Designing a nanobody against a DUF4174 domain protein

The target is a DUF4174 domain-containing protein from Methylobacteriaceae, possibly just one domain of it. Its site combines helices and loops, mixing charged and nonpolar side chains.

Target sequence: MMDSITPAKAEHDPLARYRWTARVLVVLAADPESPDLAEQKRQIESLKDGAAERELVVVQPPAGSAEATALRTWLGLSSEPFQAVLVGKDGGVKLRAAKPIMAPELVATIDAMPMRQDEMRRRTRSP

Starting nanobody: QVQLQESGGGLVQAGGSLRLSCAASGNTSRIYIMGWYRQAPGKEREFVAAISYGGNTYYADSVKGRFTISRDNAKNTVYLQMNSLKPEDTAVYYCASGGLRYWGQGTQVTVSS

Folding the sequences together gives this model.
Amino acid sequence: MMDSITPAKAEHDPLARYRWTARVLVVLAADPESPDLAEQKRQIESLKDGAAERELVVVQPPAGSAEATALRTWLGLSSEPFQAVLVGKDGGVKLRAAKPIMAPELVATIDAMPMRQDEMRRRTRSP
Amino acid sequence: QVQLQESGGGLVQAGGSLRLSCAASGNTSRIYIMGWYRQAPGKEREFVAAISYGGNTYYADSVKGRFTISRDNAKNTVYLQMNSLKPEDTAVYYCASGGLRYWGQGTQVTVSS
């Protein structure tokens, strides 16, 4: 009988430094030349200033790195060749896909978040 | 572009207090959250505290109850009141904003025992 890998000391959130201060799109690809990775990059680029406006950070660790492994473990991800995960400022997963998340879906999902709606209301009320 | 300028660091004895300031200038109309991070020698930069434009506050467990973050939106300035300081709080403290796109230069805090 093979006990699976016991989670080591994985009590530490590898995204902890972003909590509250940024939204995170985690992008994991087994192959750095993946067409899905290239497409995800194009979708992120198409946001232009929209990513900065939404305080969105992209985290794309190298394939096979310790960071990529820690993120897969923390986020409970399967071993799909490509994964994209949107994490809100509260640390909660808001989208999870084994294919690139398109820019309109990223924007719509972020703009529906309560913290984002508060941000947009505060912007319109700024003196 | 947004520029962040920290001030208020220094040397203080354990149990003492310091107040850090971070003034934001430039295109600040879309700055929502402002936060403090710190980095001790040989360690990774870590989250300390953050405050939203509306005044909601968030703290790392290691500083909760000892540090208080506040902001003055009219001055585009965020403050970190640090009480009951410990040698473990010794670090360069950085202000950050814009989803971690903008960082100040850092201000040194040294807590001697």

The site lies mainly along target residues 17–22, 52–57 and 115–123, plus Lys89. Numbering is sequential along each chain, without an antibody scheme. All structures and binding effects here are model predictions, and experiments might disagree. Each variant changes the binder and is compared with its parent, the best design so far.

1. Q: What happens on changing serine 52 to threonine and tyrosine 53 to arginine in CDR2? Ser52 has no stable contact, while Tyr53 rests against target Arg122 and hydrogen-bonds to target Ser126.

A: Computed binding goes up, and this variant becomes the parent. Thr52 has no stable contact either, and Arg53 only grazes target Glu119. Elsewhere, binder Tyr32 gains a backbone hydrogen bond to target Glu55, binder Gly99 pairs its backbone with target Thr21, and binder Arg30 no longer sits near the like charge of target Arg123. These adjustments may outweigh the lost contacts, but neither change can be credited alone.

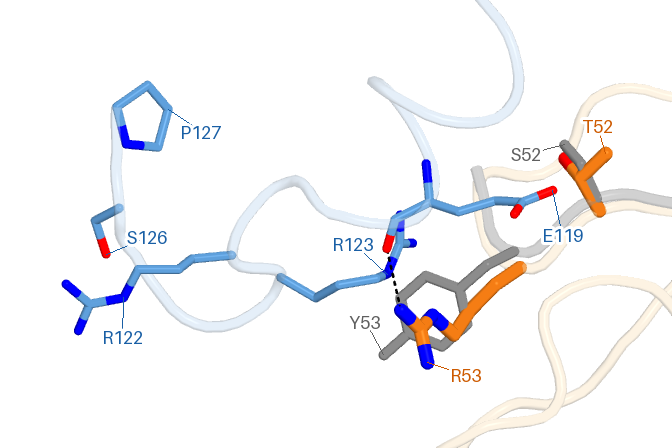
Tyrosine 53 to arginine and serine 52 to threonine near target Glu119, Arg122 and Ser126, with old side chains gray, new ones orange and target residues blue. Only one of the repeated predictions is pictured each time, with dashes for its possible hydrogen bonds; the text follows the consensus of the predictions, so the two can differ.

2. Q: What about tyrosine 32 to phenylalanine in CDR1, with leucine 100 to isoleucine in CDR3? Tyr32 hydrogen-bonds to target Glu53 and Glu55 and touches Glu119; Leu100 leans on target Tyr18.

A: The pair is computed to be very unfavorable, with no reliable placement of the binder. Phenylalanine lacks the hydroxyl that can bond to Glu53, and isoleucine branches nearer the backbone; either could matter.

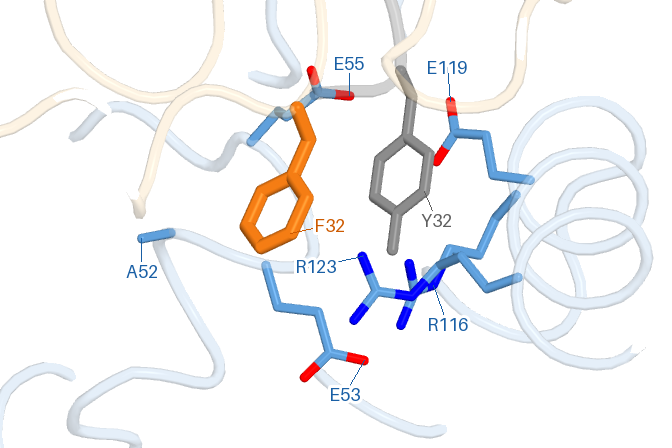
Tyrosine 32 to phenylalanine near target Glu53, Glu55 and Glu119.

3. Q: How do isoleucine 33 to valine in CDR1 and glycine 98 to glutamate in CDR3 fare? Ile33 contacts target Thr21, and Gly98 brushes target Thr21 and Glu55.

A: The modelled interaction gets much weaker, and the binding arrangement is uncertain. Glutamate might crowd and repel target Glu55, though valine's share is unknown.

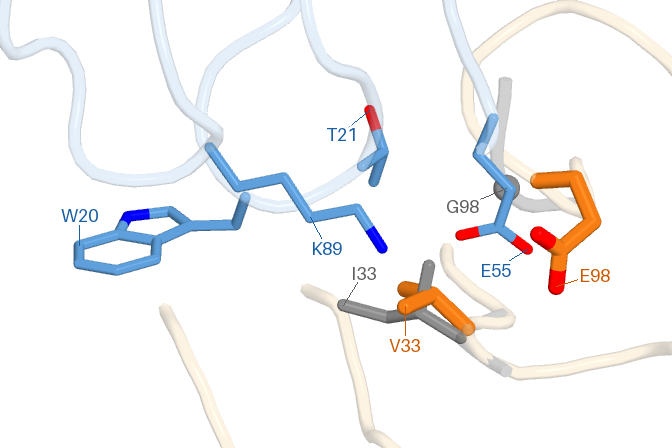
Isoleucine 33 to valine and glycine 98 to glutamate, overlaid on the parent's pose near target Thr21 and Glu55.

4. Q: What does glycine 98 to tryptophan do alone, where glycine lightly touches target Thr21 and Glu55?

A: It is predicted to be very harmful. No dependable pose emerges, perhaps because a side chain has no room here.

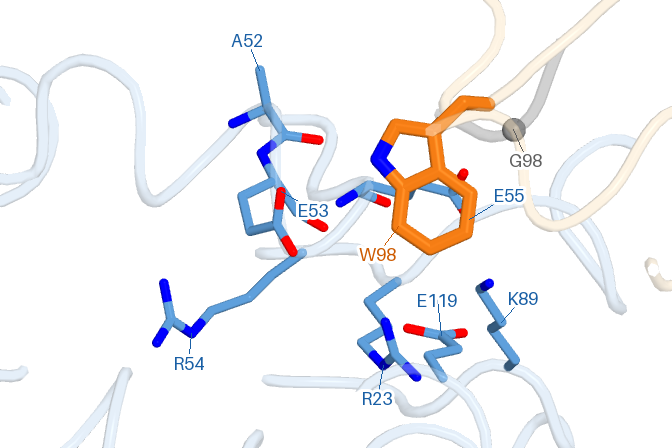
Glycine 98 to tryptophan, overlaid on the parent's pose near target Glu53, Glu55 and Lys89.

5. Q: What follows from isoleucine 31 to methionine in CDR1, with leucine 100 to phenylalanine? Ile31 skims target Glu55, and Leu100 meets target Tyr18.

A: Computed binding goes down sharply. Both replacements stay hydrophobic but differ in shape, and without a trustworthy pose, contacts cannot explain the drop.

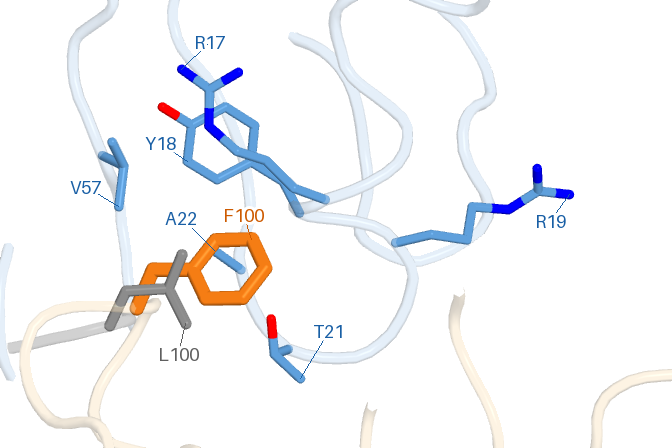
Leucine 100 to phenylalanine near target Arg17, Tyr18 and Thr21.

6. Q: And arginine 53 to lysine, with leucine 100 to valine? Arg53 grazes target Glu119, while Leu100 lies against target Tyr18.

A: This combination is computed to be strongly unfavorable, leaving the binder's position unresolved. Lysine keeps the charge, so valine's shorter reach is a plausible but unproven cause.

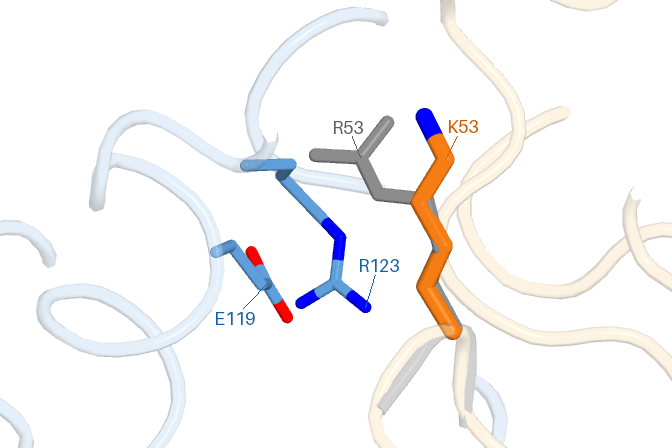
Arginine 53 to lysine, overlaid on the parent's pose near target Glu119 and Arg123.

7. Q: What does isoleucine 33 to threonine do to a position that rests against target Thr21?

A: The modelled interaction gets stronger, making this the new parent. Thr33 hydrogen-bonds to target Glu55 and Lys89, and its backbone also bonds to Glu55. A hydroxyl can both donate and accept, which probably suits these opposite charges better than a hydrocarbon does. Binder Tyr32 now touches target Met120, binder Thr52 meets target Glu119, and binder Asn56 bonds to target Asp118.

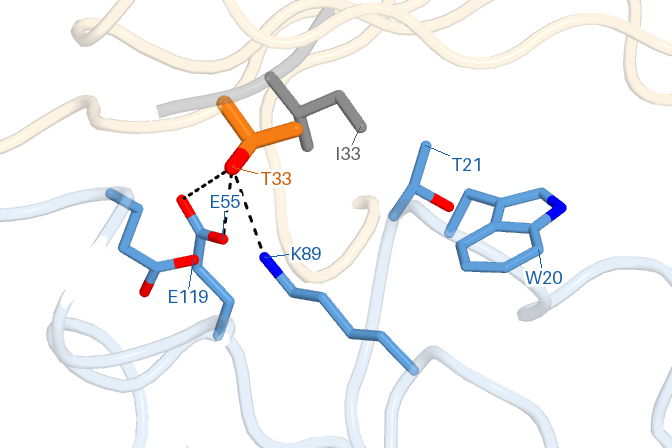
Isoleucine 33 to threonine near target Thr21, Glu55 and Lys89.

8. Q: How does glycine 98 to tryptophan fare in this parent, where glycine still brushes target Thr21 and Glu55?

A: Computed binding goes far down, again with no credible pose. Thr33 apparently makes no room for the large ring.

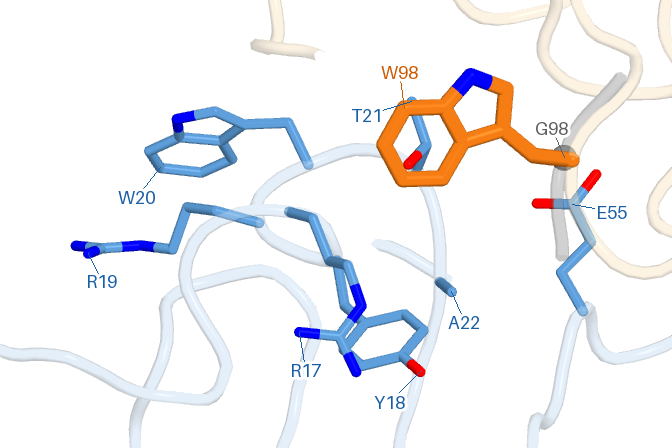
Glycine 98 to tryptophan, overlaid on the parent's pose near target Tyr18, Thr21 and Glu55.

9. Q: What about asparagine 56 to serine in CDR2? Asn56 touches target Asp118 and hydrogen-bonds to it.

A: The change is predicted to be harmless but no real gain, so the parent stays. Ser56 keeps the bond to Asp118, suggesting that either small donor serves. Binder Gly54 gains a backbone bond to target Arg123, while binder Tyr32 loses its own to target Glu55.

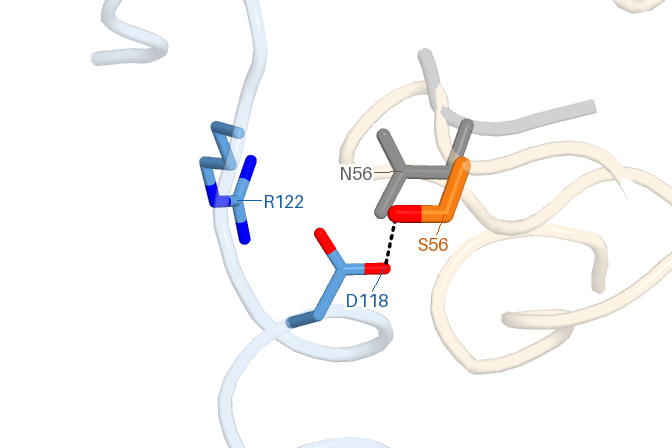
Asparagine 56 to serine near target Asp118 and Arg122.

10. Q: What comes of tyrosine 32 to asparagine? Tyr32 hydrogen-bonds to target Glu53 and Glu55 and lies against Glu53, Glu119 and Met120.

A: The modelled interaction gets weaker. Asn32 bonds to target Arg123 and the Glu53 backbone and keeps Glu55 and Glu119, but loses Met120. Binder Arg30 shifts its salt bridge from target Glu53 to Asp49. The new polar contacts seem not to replace the ring's packing.

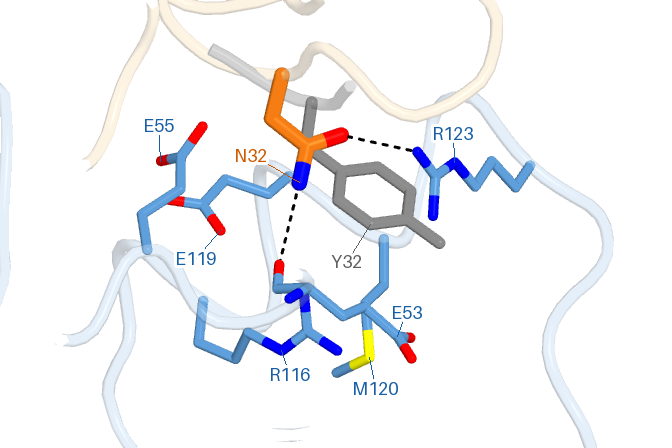
Tyrosine 32 to asparagine near target Glu53, Met120 and Arg123.

11. Q: How do glycine 98 to alanine and leucine 100 to isoleucine fare together? Gly98 skims target Thr21 and Glu55; Leu100 contacts target Tyr18.

A: They are predicted to be very harmful, and the binder cannot be placed with confidence. Even a methyl group may crowd position 98, but isoleucine could also be responsible.

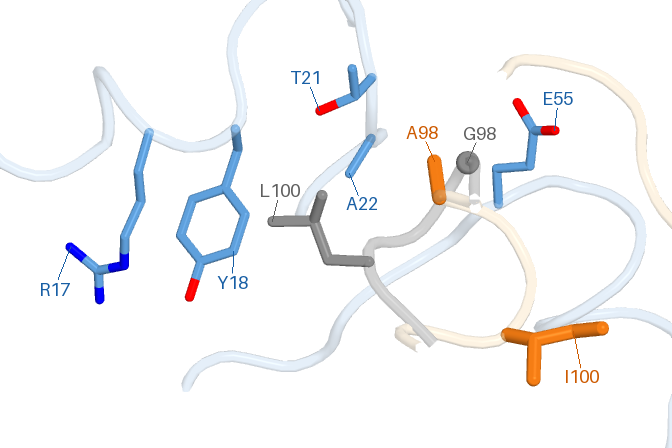
Glycine 98 to alanine and leucine 100 to isoleucine, overlaid on the parent's pose near target Tyr18, Thr21 and Glu55.

12. Q: What does leucine 100 to phenylalanine do alone, where leucine meets target Tyr18?

A: It is computed to be unfavorable. Phe100 touches target Arg17 as well as Tyr18, so lost contact does not explain the decline. Leucine's shape may simply fit better.

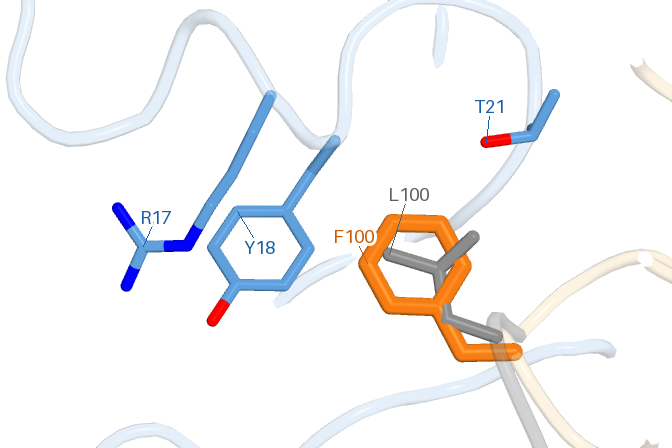
Leucine 100 to phenylalanine near target Arg17 and Tyr18.

13. Q: What about tyrosine 58 to valine in CDR2, with glycine 98 to glutamine? Tyr58 covers target Trp20 and Met115, and Gly98 grazes target Thr21 and Glu55.

A: Computed binding goes down steeply, with no dependable pose. Lost aromatic packing, crowding at position 98, or both could be the cause.

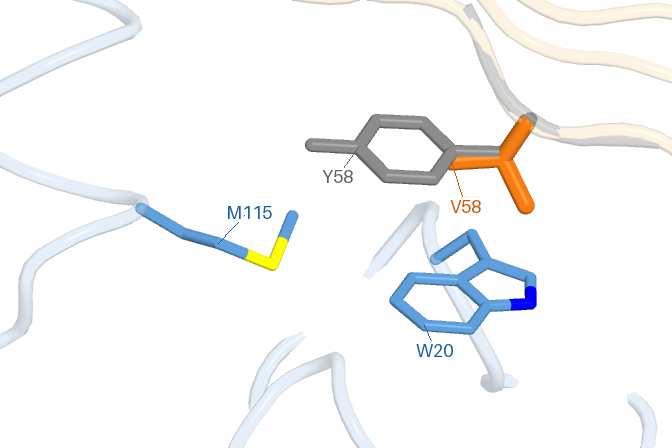
Tyrosine 58 to valine, overlaid on the parent's pose near target Trp20 and Met115.

14. Q: What happens with glycine 98 to serine, given glycine's light contact with target Thr21 and Glu55?

A: The modelled interaction gets far weaker. Ser98 only brushes Glu55. Binder Tyr32 loses its hydrogen bonds to target Glu53 and Glu55, and binder Gly99 loses its bond to target Thr21. Glycine's tiny size or backbone freedom probably lets its neighbors reach their partners.

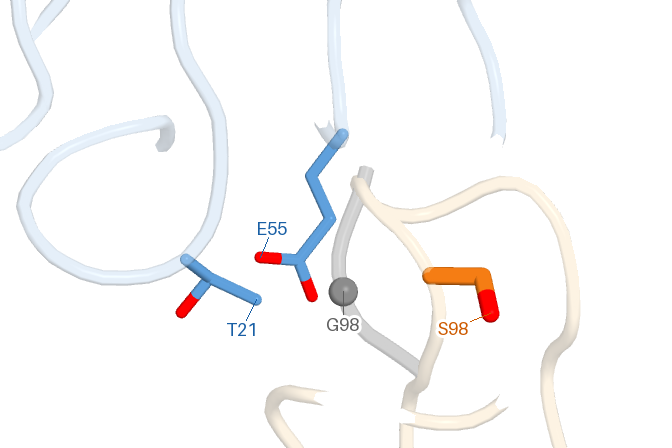
Glycine 98 to serine near target Thr21 and Glu55.

15. Q: What follows from arginine 30 to serine in CDR1, with tyrosine 58 to glycine? Arg30 forms a salt bridge with target Glu53, and Tyr58 rests on target Trp20 and Met115.

A: The pair is computed to be highly unfavorable. The binder shifts: Ser30 has no lasting contact, Gly58 hardly reaches Trp20, and binder Tyr32 loses target Met120 and its bond to Glu53. Both removed side chains may be anchors, but their effects cannot be separated.

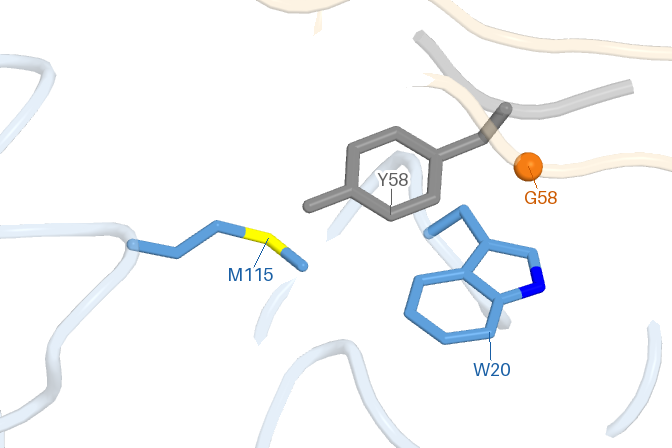
Tyrosine 58 to glycine near target Trp20 and Met115.

16. Q: What does glycine 99 to proline do in CDR3, where Gly99 hydrogen-bonds backbone to backbone with target Thr21?

A: It is predicted to be very harmful, and no convincing pose remains. Proline has no backbone amide hydrogen and restricts the loop's shape, either of which could break that pairing.

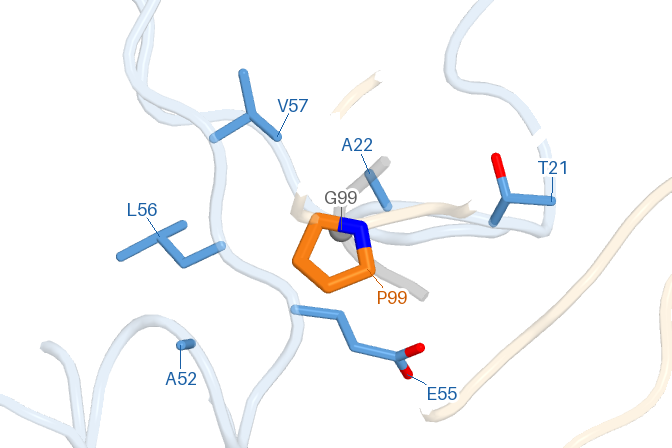
Glycine 99 to proline near target Thr21, Ala22 and Glu55.

The best design is variant 7, carrying serine 52 to threonine, tyrosine 53 to arginine and isoleucine 33 to threonine. Its predicted binding is far better than the starting design's, with a confidently modelled interface.

Final sequence: QVQLQESGGGLVQAGGSLRLSCAASGNTSRIYTMGWYRQAPGKEREFVAAITRGGNTYYADSVKGRFTISRDNAKNTVYLQMNSLKPEDTAVYYCASGGLRYWGQGTQVTVSS

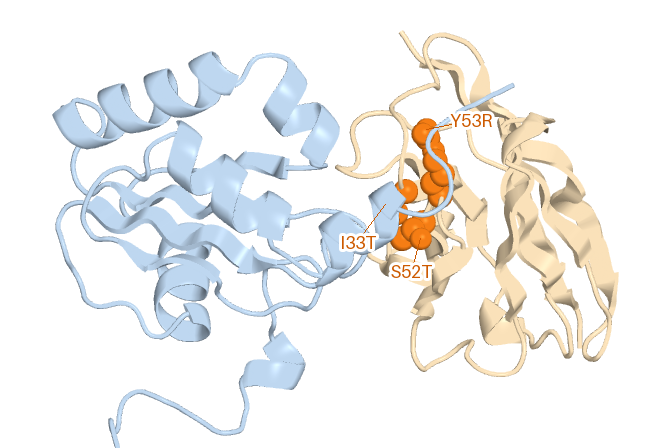
The whole final complex, with the target pale blue, the binder pale orange and side chains that differ from the start as orange spheres.

What does this target want from a binder? In CDR1, the predictions favor a small hydroxyl side chain at 33 for target Glu55 and Lys89, and tyrosine at 32 spanning target Glu53, Glu119 and Met120. In CDR3, they favor glycines at 98 and 99 beside target Thr21, and leucine at 100 against target Tyr18. In CDR2, Thr52 and Arg53 are favored as a pair, and asparagine or serine at 56 can bond to target Asp118.

Binder Arg30, paired with target Glu53, and binder Tyr58, against target Trp20 and Met115, look worth keeping, though neither is changed alone. Framework Tyr37 and Phe47 also hold the target's Arg17–Thr21 stretch, and binder Arg101 touches target Ala52, but all three are untested. The predictions argue against a side chain at 98, proline at 99, phenylalanine at 100, and trading the ring at 32 for a small amide.